User: What is the target, and where does the binder sit?

Model: It is a MerR family transcriptional regulator from Exiguobacterium, possibly a single domain. An 81-residue helical minibinder is modelled against a hydrophobic patch bordered by an acidic loop. Every structure and binding change here comes from computation, with nothing measured.

User: The target sequence is: MYTISEISRLTQTTAHTIRYYEKEGLLFPSRTANGVRRYDETQLTWLRFVLRLRATHMPIEQIRQYVDLFLSSSDEHDTTNDRLRLLEAHQQTVRAQLQELQQTEQMITDKIAAYRRLHPSVSTDPVRFP

The starting binder is: SAALRRLLAELQREYRIKKRQVREAKARKARRAGTEAAEEDEAEIRLLKFQMATIAGRMFRVQNAIARVERGEPADDVDVQ

Folding the sequences together gives this model.
């Protein structure tokens, strides 16, 4: 079991943001008898999933829709197809982001090569920004 | 296999326990509606539903592994966590 400080450190995410995600219905900490938040390994994995969706710019409302569908899943009610549609739509946006990053990396590579031709005494090691 | 069937039975038992706990928490929330305690009950209900949905996913994966083993397929790639 993790405290909020430990899970904050493990995910490099502020305690404020983690509490915000709980308030928005995206996280489900357990509580000790004294009311202190605790997180298990399943909840850490879940938080990392939410963080990746946010880092790829999935709107909070769409993440909430996915979470609400997940929470309504049961042995009598399957939400798999609705959840799949949400993830497939977001996957296409992630694919577009990946293409943009690949193009940017190539442009940077070309600029570095051009700079090295102007200054042939510069190291051929990978460029490190100061 | 016998190990996979034992795991499935344990998951089914845990699922039933969580389902009962949700029912009890909903009843408690209704009795104390409009209080801070009812907000704590709602948080507990959402946690229990999260745990139930997680168990349901594990049950599905174990059931699939059992079916694959009974067809003679290897089950060494089953995620049962």
């Amino acid at each position: 079991m993790y405290t909020i400080s430990e899970i904050s450190r493990l995910t490099q995410t502020t305690a404020h943001t983690i509490r915000y995600y709980e308030k928005e219905g995206l996280l489900f900490p357990s509580r000790t008898a004294n009311g202190v938040r605790r997180y298990d390994e399943t909840q850490l994995t879940w938080l990392r999933f939410v963080l990746r969706l946010r880092a790829t710019h999935m709107p909070i409302e769409q993440i909430r829709q996915y979470v609400d569908l997940f929470l309504s899943s049961s042995d009598e009610h399957d939400t798999t197809n609705d959840r799949l549609r949400l993830l497939e739509a977001h996957q296409q946006t992630v694919r577009a982001q990946l293409q943009e990053l690949q193009q940017t990396e190539q442009m940077i590579t070309d600029k570095i090569a051009a700079y090295r031709r102007l200054h042939p005494s510069v190291s051929t090691d990978p460029v490190r920004f100061p | 296999s016998a190990a996979l069937r034992r795991l499935l039975a344990e998951l089914q038992r845990e699922y039933r326990i969580k389902k009962r706990q949700v029912r009890e928490a909903k009843a408690r929330k209704a009795r104390r509606a409009g209080t801070e305690a009812a907000e704590e009950d709602e948080a507990e209900i959402r946690l229990l539903k999260f745990q139930m949905a997680t168990i349901a996913g594990r049950m599905f994966r174990v059931q699939n592994a059992i079916a694959r083993v009974e067809r003679g397929e290897p089950a060494d790639d089953v995620d049962v966590q």

Every substitution is in the binder, and each mutant is compared with the incumbent, the best design so far. Binder Tyr15 rests on target Asp75 and hydrogen-bonds to its backbone, Ala53 lies against target Phe70, and Thr54 grazes target Thr42 and Phe70. Would phenylalanine in place of both Tyr15 and Ala53, with glycine in place of Thr54, tighten or loosen the grip?

Model: Loosen it greatly, by prediction. No reliable binding arrangement emerges; perhaps a ring at position 53 crowds target Phe70.

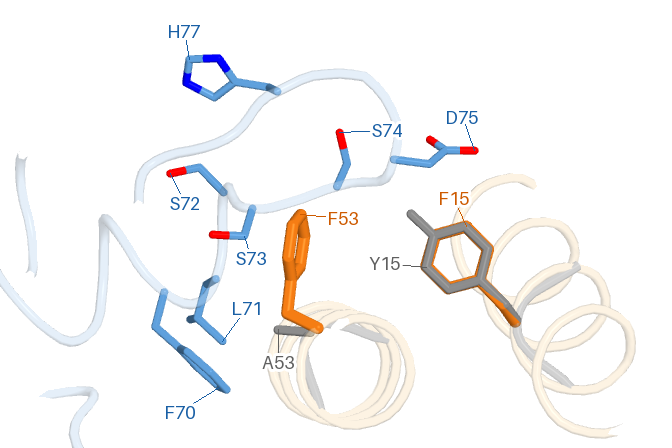
Phenylalanine in place of Ala53 and Tyr15 is overlaid on the earlier pose near target Phe70 and Asp75, with old side chains gray, new ones orange and target residues blue. In every panel, a dashed line is a polar contact in that particular model; the text counts only contacts that most of the models share.

User: Suppose we put phenylalanine in place of Tyr15, glycine in place of Ala53 and leucine in place of Thr54, at those same contacts. What happens?

Model: Predicted binding weakens. Binder Leu54 settles against target Thr42 and Phe70, but Phe15 loses target Asp75 and Gly53 only brushes target Phe70. Binder Arg46 also loses its hydrogen bond to target Gly25, and binder Phe50 leaves target Leu71. The losses apparently outweigh the added packing.

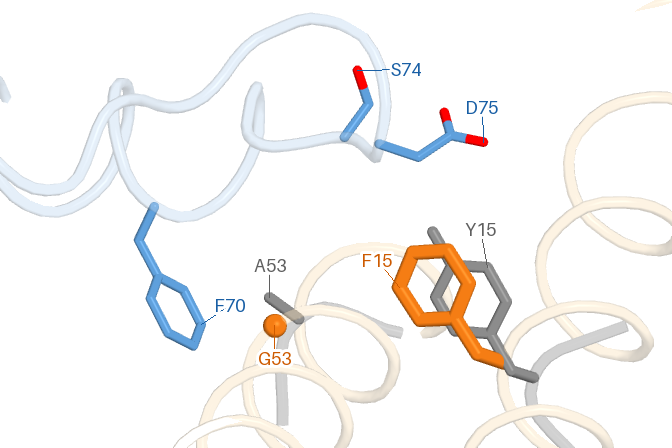
Phenylalanine in place of Tyr15 and glycine in place of Ala53 appear near target Phe70 and Asp75.

User: Binder Leu47 touches target Phe28, Pro29 and Ser30, while binder Phe50 nestles among target Phe28, Thr42, Trp46, Phe70 and Leu71. Does binding improve with lysine in place of Tyr15, valine in place of Leu47, tyrosine in place of Phe50 and serine in place of Ala53?

Model: No, computed binding declines sharply, and the binder's placement becomes uncertain. Burying new hydroxyls in a greasy patch may be costly.

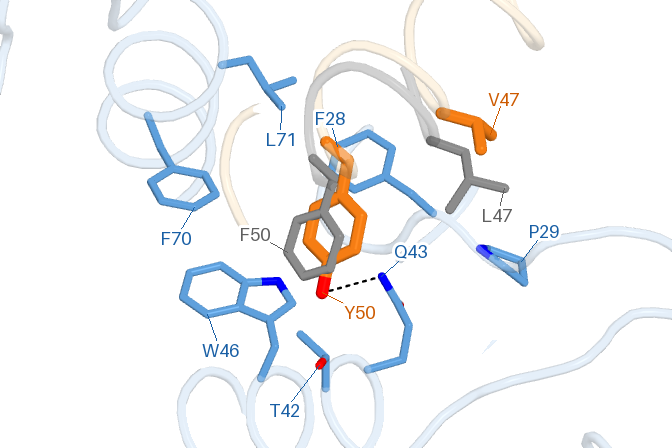
Tyrosine in place of Phe50 and valine in place of Leu47 appear near target Phe28 and Trp46.

User: Binder Arg46 hydrogen-bonds to target Gly25's backbone, leans on target Phe28 and salt-bridges target Asp68. Is binding weaker or stronger with tryptophan in place of Tyr15, phenylalanine in place of Arg46 and methionine in place of Phe50?

Model: Much weaker, as modelled, with no dependable pose. Giving up both a salt bridge and the central ring could explain it.

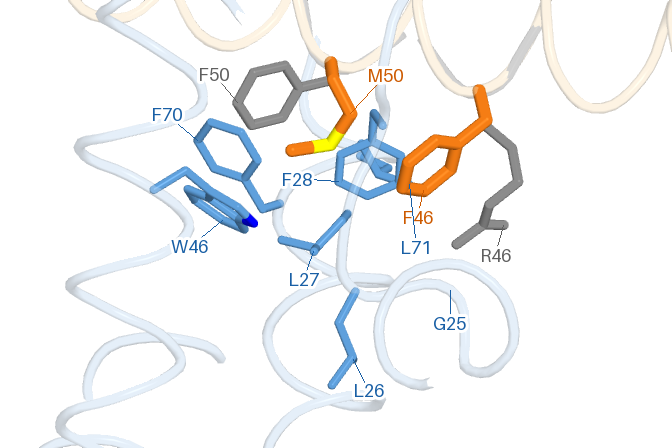
Methionine in place of Phe50 and phenylalanine in place of Arg46 are overlaid on the earlier pose near target Phe28 and Trp46.

User: Binder Lys19 pairs with target Asp75 and Glu76, and binder Lys49 touches target Leu71. Up, down or flat: histidine in place of Lys19, glutamate in place of Arg46, glycine in place of Leu47 and tyrosine in place of Lys49?

Model: Down, by prediction. The binder docks differently: its Tyr49 meets target Glu41 and Thr45, its Glu46 grazes that threonine, and its His19 and Gly47 hold nothing steadily. Lost charge pairing probably contributes.

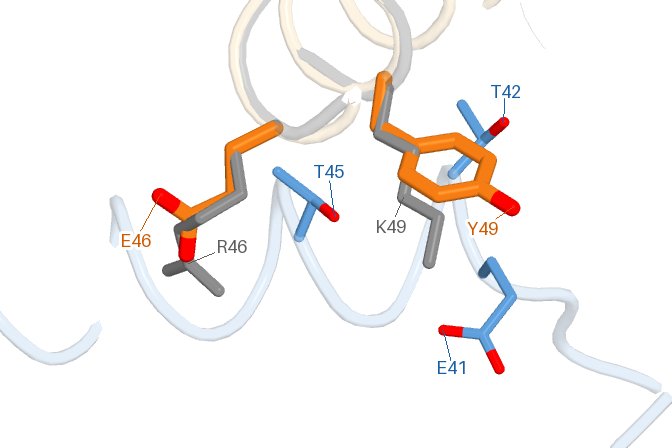
Glutamate in place of Arg46 and tyrosine in place of Lys49 appear near target Glu41 and Thr45, with the old binder overlaid on the new pose.

User: At the contacts with target Phe28 and Phe70, would isoleucine in place of Arg46, methionine in place of Leu47 and leucine in place of Ala53 tighten or loosen the grip?

Model: Loosen it badly, the model suggests, leaving no trustworthy arrangement. Crowding at position 53 and losing arginine's polar bonds are both plausible causes.

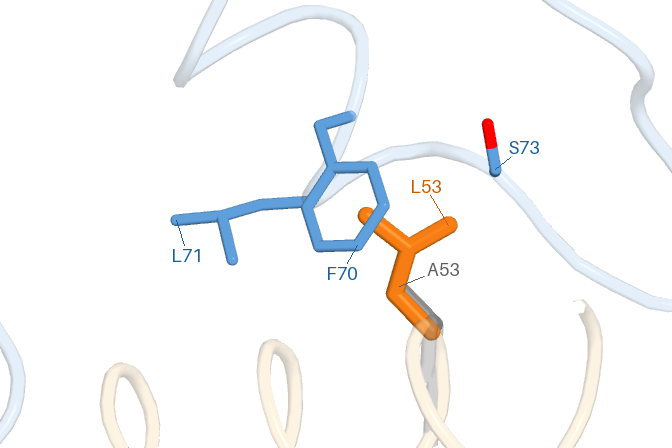
Leucine in place of Ala53 is overlaid on the earlier pose near target Phe70 and Leu71.

User: Suppose we alter the contacts with the target's Asp75 and hydrophobic patch using histidine in place of Tyr15, threonine in place of Leu47, tyrosine in place of Phe50 and valine in place of Thr54. What happens?

Model: Binding is expected to weaken greatly. No convincing complex forms, possibly because positions 47 and 50 become more polar.

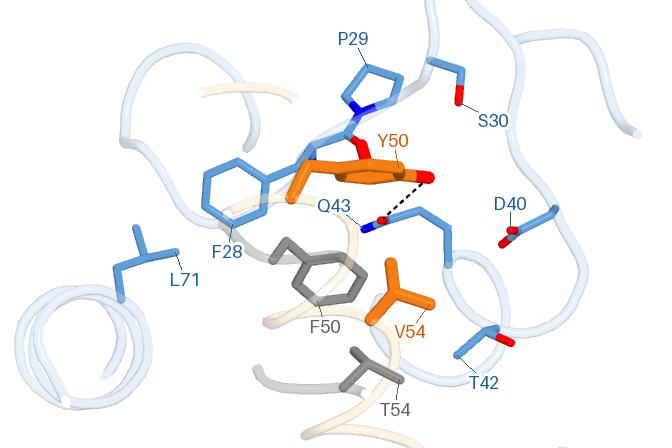
Tyrosine in place of Phe50 and valine in place of Thr54 appear near target Phe28 and Thr42.

User: Facing target Phe28, Thr42 and Phe70, does a mutant with glutamate in place of Arg46, glutamine in place of Phe50 and arginine in place of Thr54 beat the incumbent?

Model: No, predicted binding is on a par, and the incumbent stays. The binder sits differently, and none of the new residues touches the target steadily. The contacts do not explain the tie.

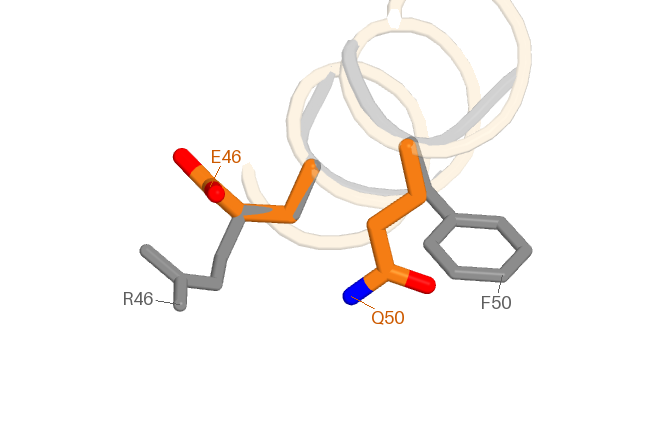
Glutamine in place of Phe50 and glutamate in place of Arg46 appear with the old binder overlaid on the new pose and no target residue nearby.

User: Is binding weaker or stronger with phenylalanine in place of Tyr15 and alanine in place of Lys19, both partners of target Asp75, plus lysine in place of Arg46 and valine in place of Thr54?

Model: Far weaker, by prediction, with no settled placement. Stripping the polar links to the acidic loop is a likely contributor.

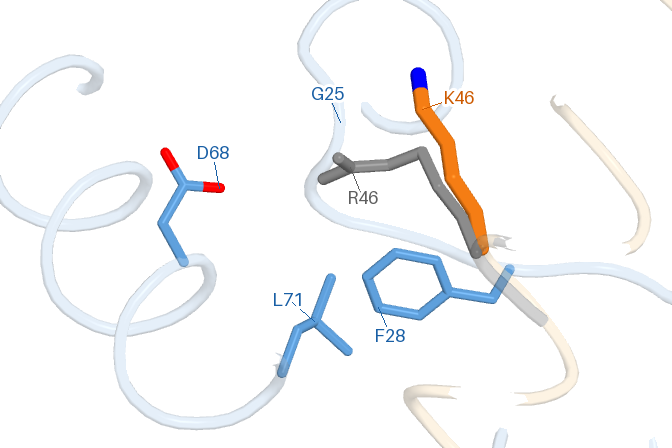
Lysine in place of Arg46 is overlaid on the earlier pose near target Gly25 and Asp68.

User: Binder Leu47 lies along target Phe28, Pro29 and Ser30, whereas binder Gln63 and Gln81 lack steady partners. Up, down or flat: tyrosine in place of Leu47, lysine in place of Gln63 and serine in place of Gln81?

Model: Up, as computed, so all three carry forward in a new incumbent. Binder Tyr47 keeps target Pro29 and Ser30 and hydrogen-bonds to target Asp40. Binder Lys63 brushes target Asp75, while Ser81 stays free.

The pose shifts, bringing binder Ala53 onto target Leu71 and binder Ala56 onto target Ser73 and Ser74. Binder Lys19 releases target Glu76, and binder Arg46 loses its hydrogen bond and close packing. Tyrosine may suit this rim by offering both a ring and a polar tip, though its effect is not isolated.

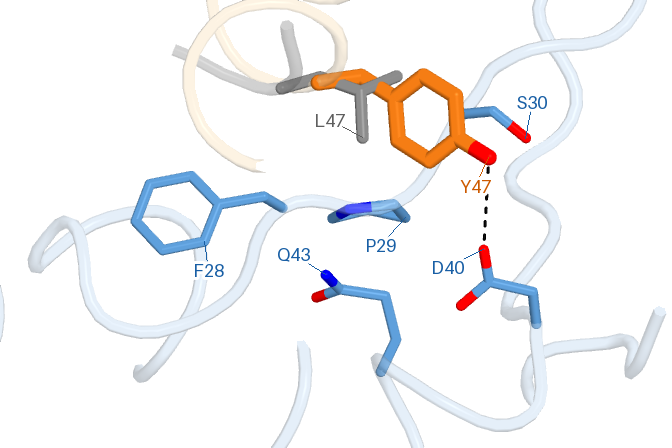
Tyrosine in place of Leu47 appears near target Pro29, Ser30 and Asp40.

User: Now binder Gln12 is free, Thr54 grazes target Phe70, Met59 touches target Asp75, and Phe60 covers target Asp75, His77 and Asp78. Would arginine in place of Gln12, glutamine in place of Thr54, isoleucine in place of Met59 and asparagine in place of Phe60 tighten or loosen the grip?

Model: Tighten it, by prediction, and all four join the incumbent. Binder Arg12 salt-bridges target Asp75, Ile59 rests against that aspartate, and Gln54 skims target Thr42 and Phe70. Binder Asn60 hydrogen-bonds to target Ser74's backbone and touches target Asp78.

Binder Tyr15 lets go of target Asp75, while binder Lys63 gains a salt bridge and a backbone hydrogen bond there. Together, the positive charges and hydrogen-bond donors probably match the acidic loop better.

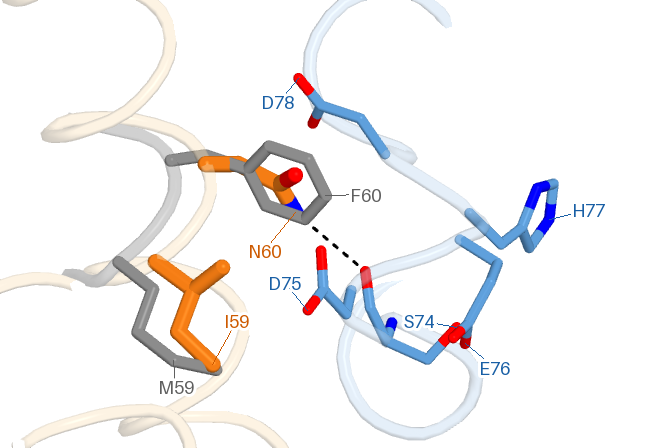
Asparagine in place of Phe60 and isoleucine in place of Met59 appear near target Ser74, Asp75 and Asp78.

User: Binder Glu40 grazes target Gly35, Arg46 skims target Glu22 and Phe28, and Ala53 meets target Phe70 and Leu71. Suppose we put valine in place of Glu40, lysine in place of Arg46 and isoleucine in place of Ala53. What happens?

Model: Modelled binding weakens severely, with no reliable docking. Branched isoleucine may not fit where alanine does.

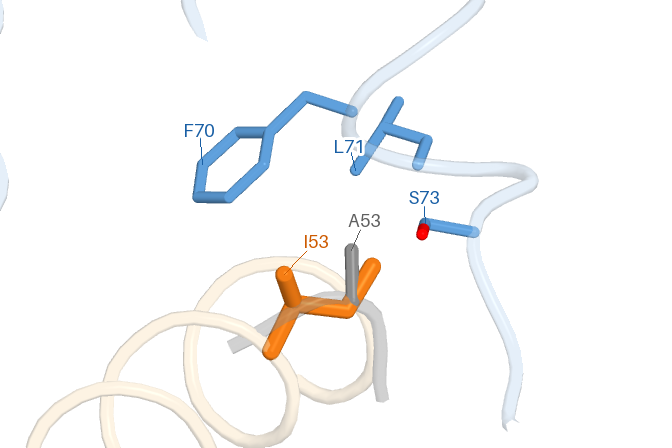
Isoleucine in place of Ala53 appears near target Phe70 and Leu71.

User: Does binding improve with lysine in place of Arg12 and glutamate in place of Lys63, both partners of target Asp75, plus glutamine in place of Ala53?

Model: No, predicted binding declines steeply. In a shifted pose, binder Gln53 touches target Phe70 and hydrogen-bonds to the target backbone there and at Ser73, and binder Arg46 regains its original contacts. But both salt bridges to target Asp75 vanish, as does some packing by binder Tyr15, Ala43 and Phe50. The new bonds apparently cannot compensate.

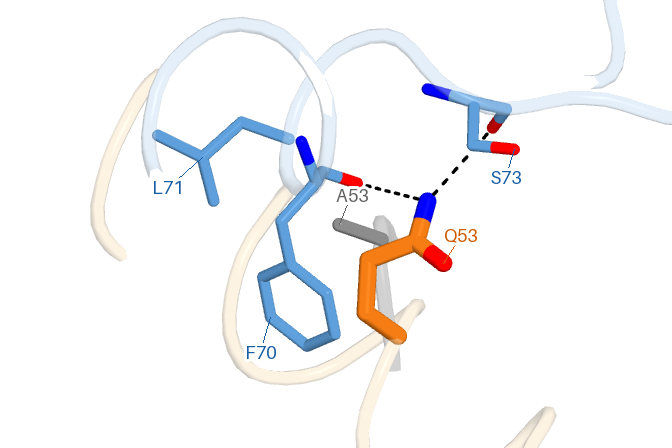
Glutamine in place of Ala53 appears near target Phe70 and Ser73.

User: Around target Phe70, take methionine in place of both Phe50 and Ala53 and serine in place of Gln54; at target Asp75, lysine in place of Ile59. Weaker or stronger?

Model: Much weaker, as computed, and no clear pose emerges. Two flexible chains may poorly reproduce the fit of a flat ring and a methyl group.

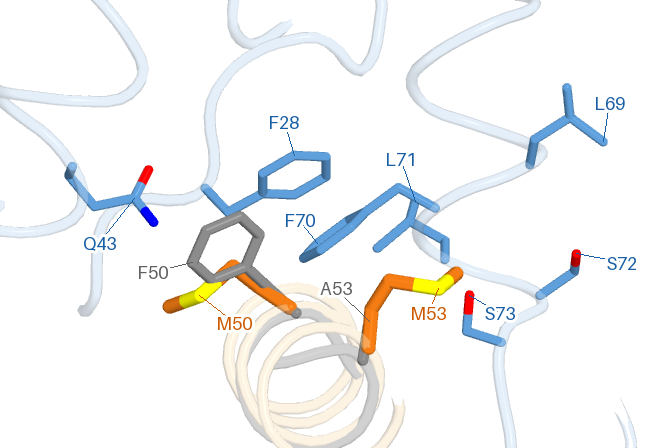
Methionine in place of Phe50 and Ala53 is overlaid on the earlier pose near target Phe28 and Phe70.

User: Up, down or flat: phenylalanine in place of Tyr47, which bonds to target Asp40, tyrosine in place of Phe50 in the patch, and glutamate in place of Lys63 beside target Asp75?

Model: Far down, by prediction, without a credible arrangement. Position 47 loses its bonding hydroxyl, and glutamate may repel the acidic loop.

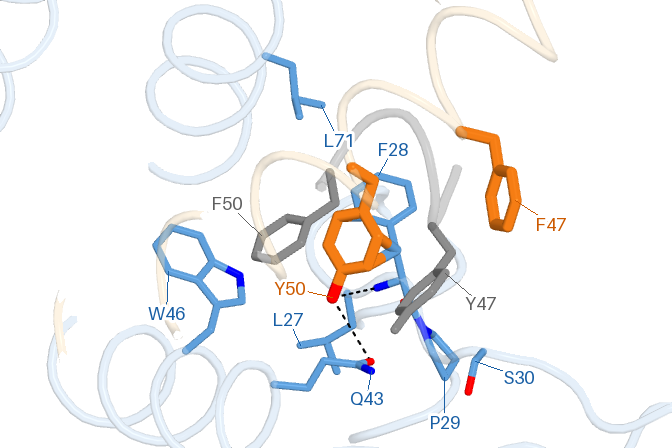
Tyrosine in place of Phe50 and phenylalanine in place of Tyr47 appear near target Phe28 and Pro29.

User: At target Gly35, the patch and Asp75 respectively, would tyrosine in place of Glu40, tyrosine in place of Phe50 and histidine in place of Ile59 tighten or loosen the grip?

Model: Loosen it greatly, as modelled, leaving the placement unresolved. The hydroxyl at position 50 is again a suspect, though other substitutions accompany it.

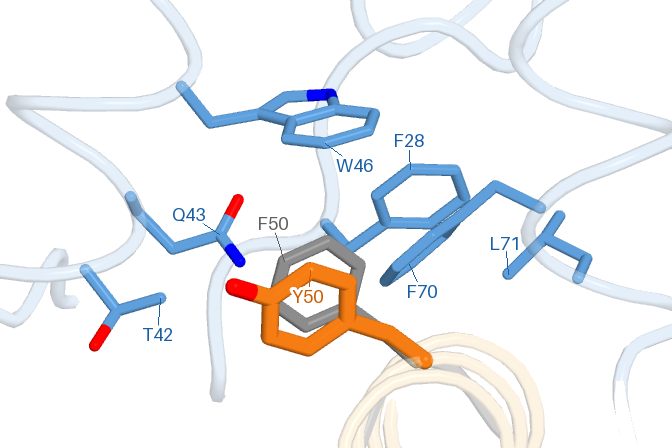
Tyrosine in place of Phe50 is overlaid on the earlier pose near target Trp46 and Phe70.

User: Binder Ala56 rests on target Ser73 and Ser74. Suppose we combine proline in place of Ala56 with tyrosine in place of both Phe50 and Lys63. What happens?

Model: Binding is predicted to weaken. In a different pose, binder Pro56 meets target Phe28 and Leu71, Tyr63 meets target Phe70, and Tyr50 has no steady partner. Proline may distort the helix.

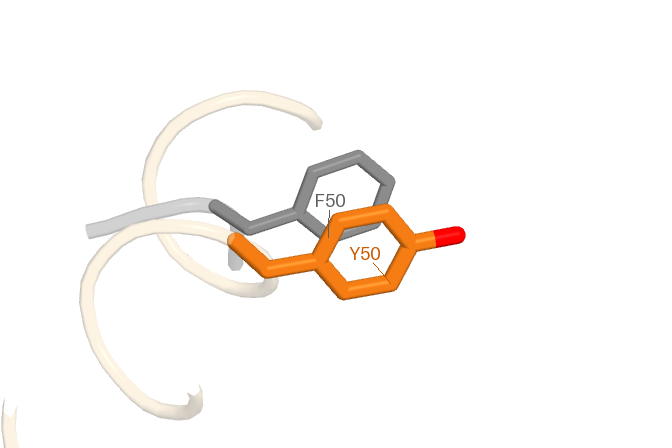
Tyrosine in place of Phe50 appears with the old binder overlaid on the new pose and no target residue nearby.

User: Binder Tyr15 now touches target Ser74. Is binding weaker or stronger with serine in place of Tyr15, leucine in place of Tyr47 at the rim and isoleucine in place of Gln54 beside the patch?

Model: Weaker, by prediction. The pose shifts, with binder Leu47 against target Phe28 and Ser30, Ile54 against target Thr42 and Phe70, and Ser15 free. Binder Arg46 and Lys49 gain contacts while Ala43 and Ala53 lose some. Losing the hydrogen bond to target Asp40 and binder Arg12's salt bridge may tip the balance.

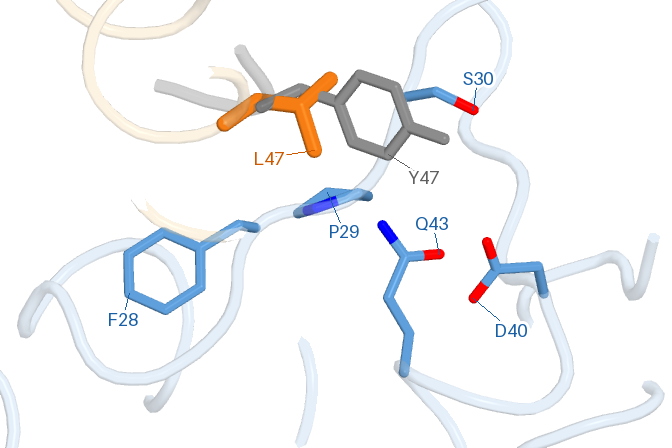
Leucine in place of Tyr47 appears near target Phe28, Ser30 and Asp40.

User: Up, down or flat: lysine in place of Glu40 near target Gly35, with glycine in place of Ala56 and tyrosine in place of Ile59 along the acidic loop?

Model: Sharply down, as computed. Binder Lys40 only grazes target Ala33, Gly56 and Tyr59 hold nothing steadily, and binder Arg12, Tyr15 and Ala43 lose contacts. Extra packing by binder Phe50 and Gln54 seemingly cannot offset the lost loop contacts.

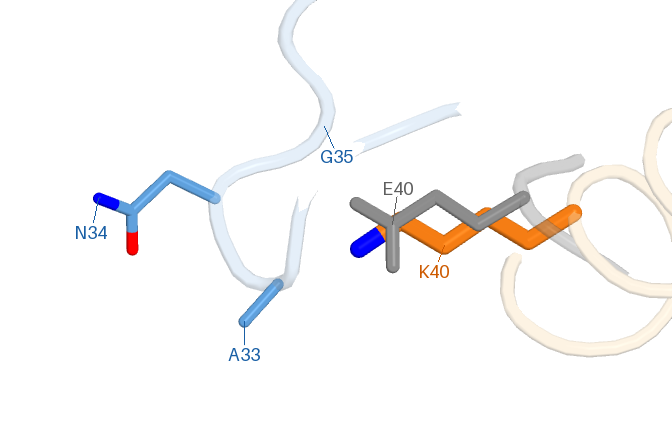
Lysine in place of Glu40 appears near target Ala33 and Gly35.

User: Which design is best overall?

Model: The one carrying Arg12, Tyr47, Gln54, Ile59, Asn60, Lys63 and Ser81. It is predicted to bind far better than the start, with a confidently modelled interface.

Its sequence is: SAALRRLLAELRREYRIKKRQVREAKARKARRAGTEAAEEDEAEIRYLKFQMAQIAGRINRVKNAIARVERGEPADDVDVS

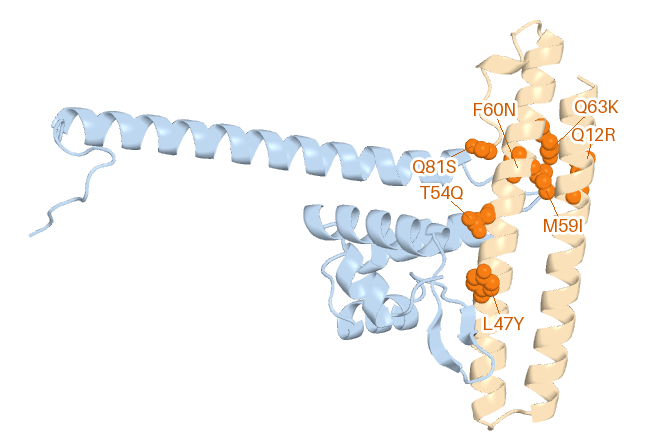
The whole final complex shows the target in pale blue, the binder in pale orange and side chains differing from the start as orange spheres.

User: What does this target want from a binder?

Model: The predictions favor a hydrophobic center with polar anchors on both sides. Binder Phe50 fills the patch around target Phe28, Trp46, Phe70 and Leu71, while small alanines at binder positions 53 and 56 seem to let the helix lie close. On one side, binder Tyr47 bonds to target Asp40 and binder Ala43 meets target Arg31. On the other, positive binder Arg12 and Lys63 pair with target Asp75, binder Asn60 bonds to the loop's backbone, and binder Tyr15 and Ile59 add packing.

Because the substitutions come in groups, each preference is an inference. With that caution, the predictions favor avoiding tyrosine or methionine at binder position 50, replacements for either small alanine at 53 and 56, glutamate at 63, and extra hydrophobic packing that comes at the cost of the polar anchors.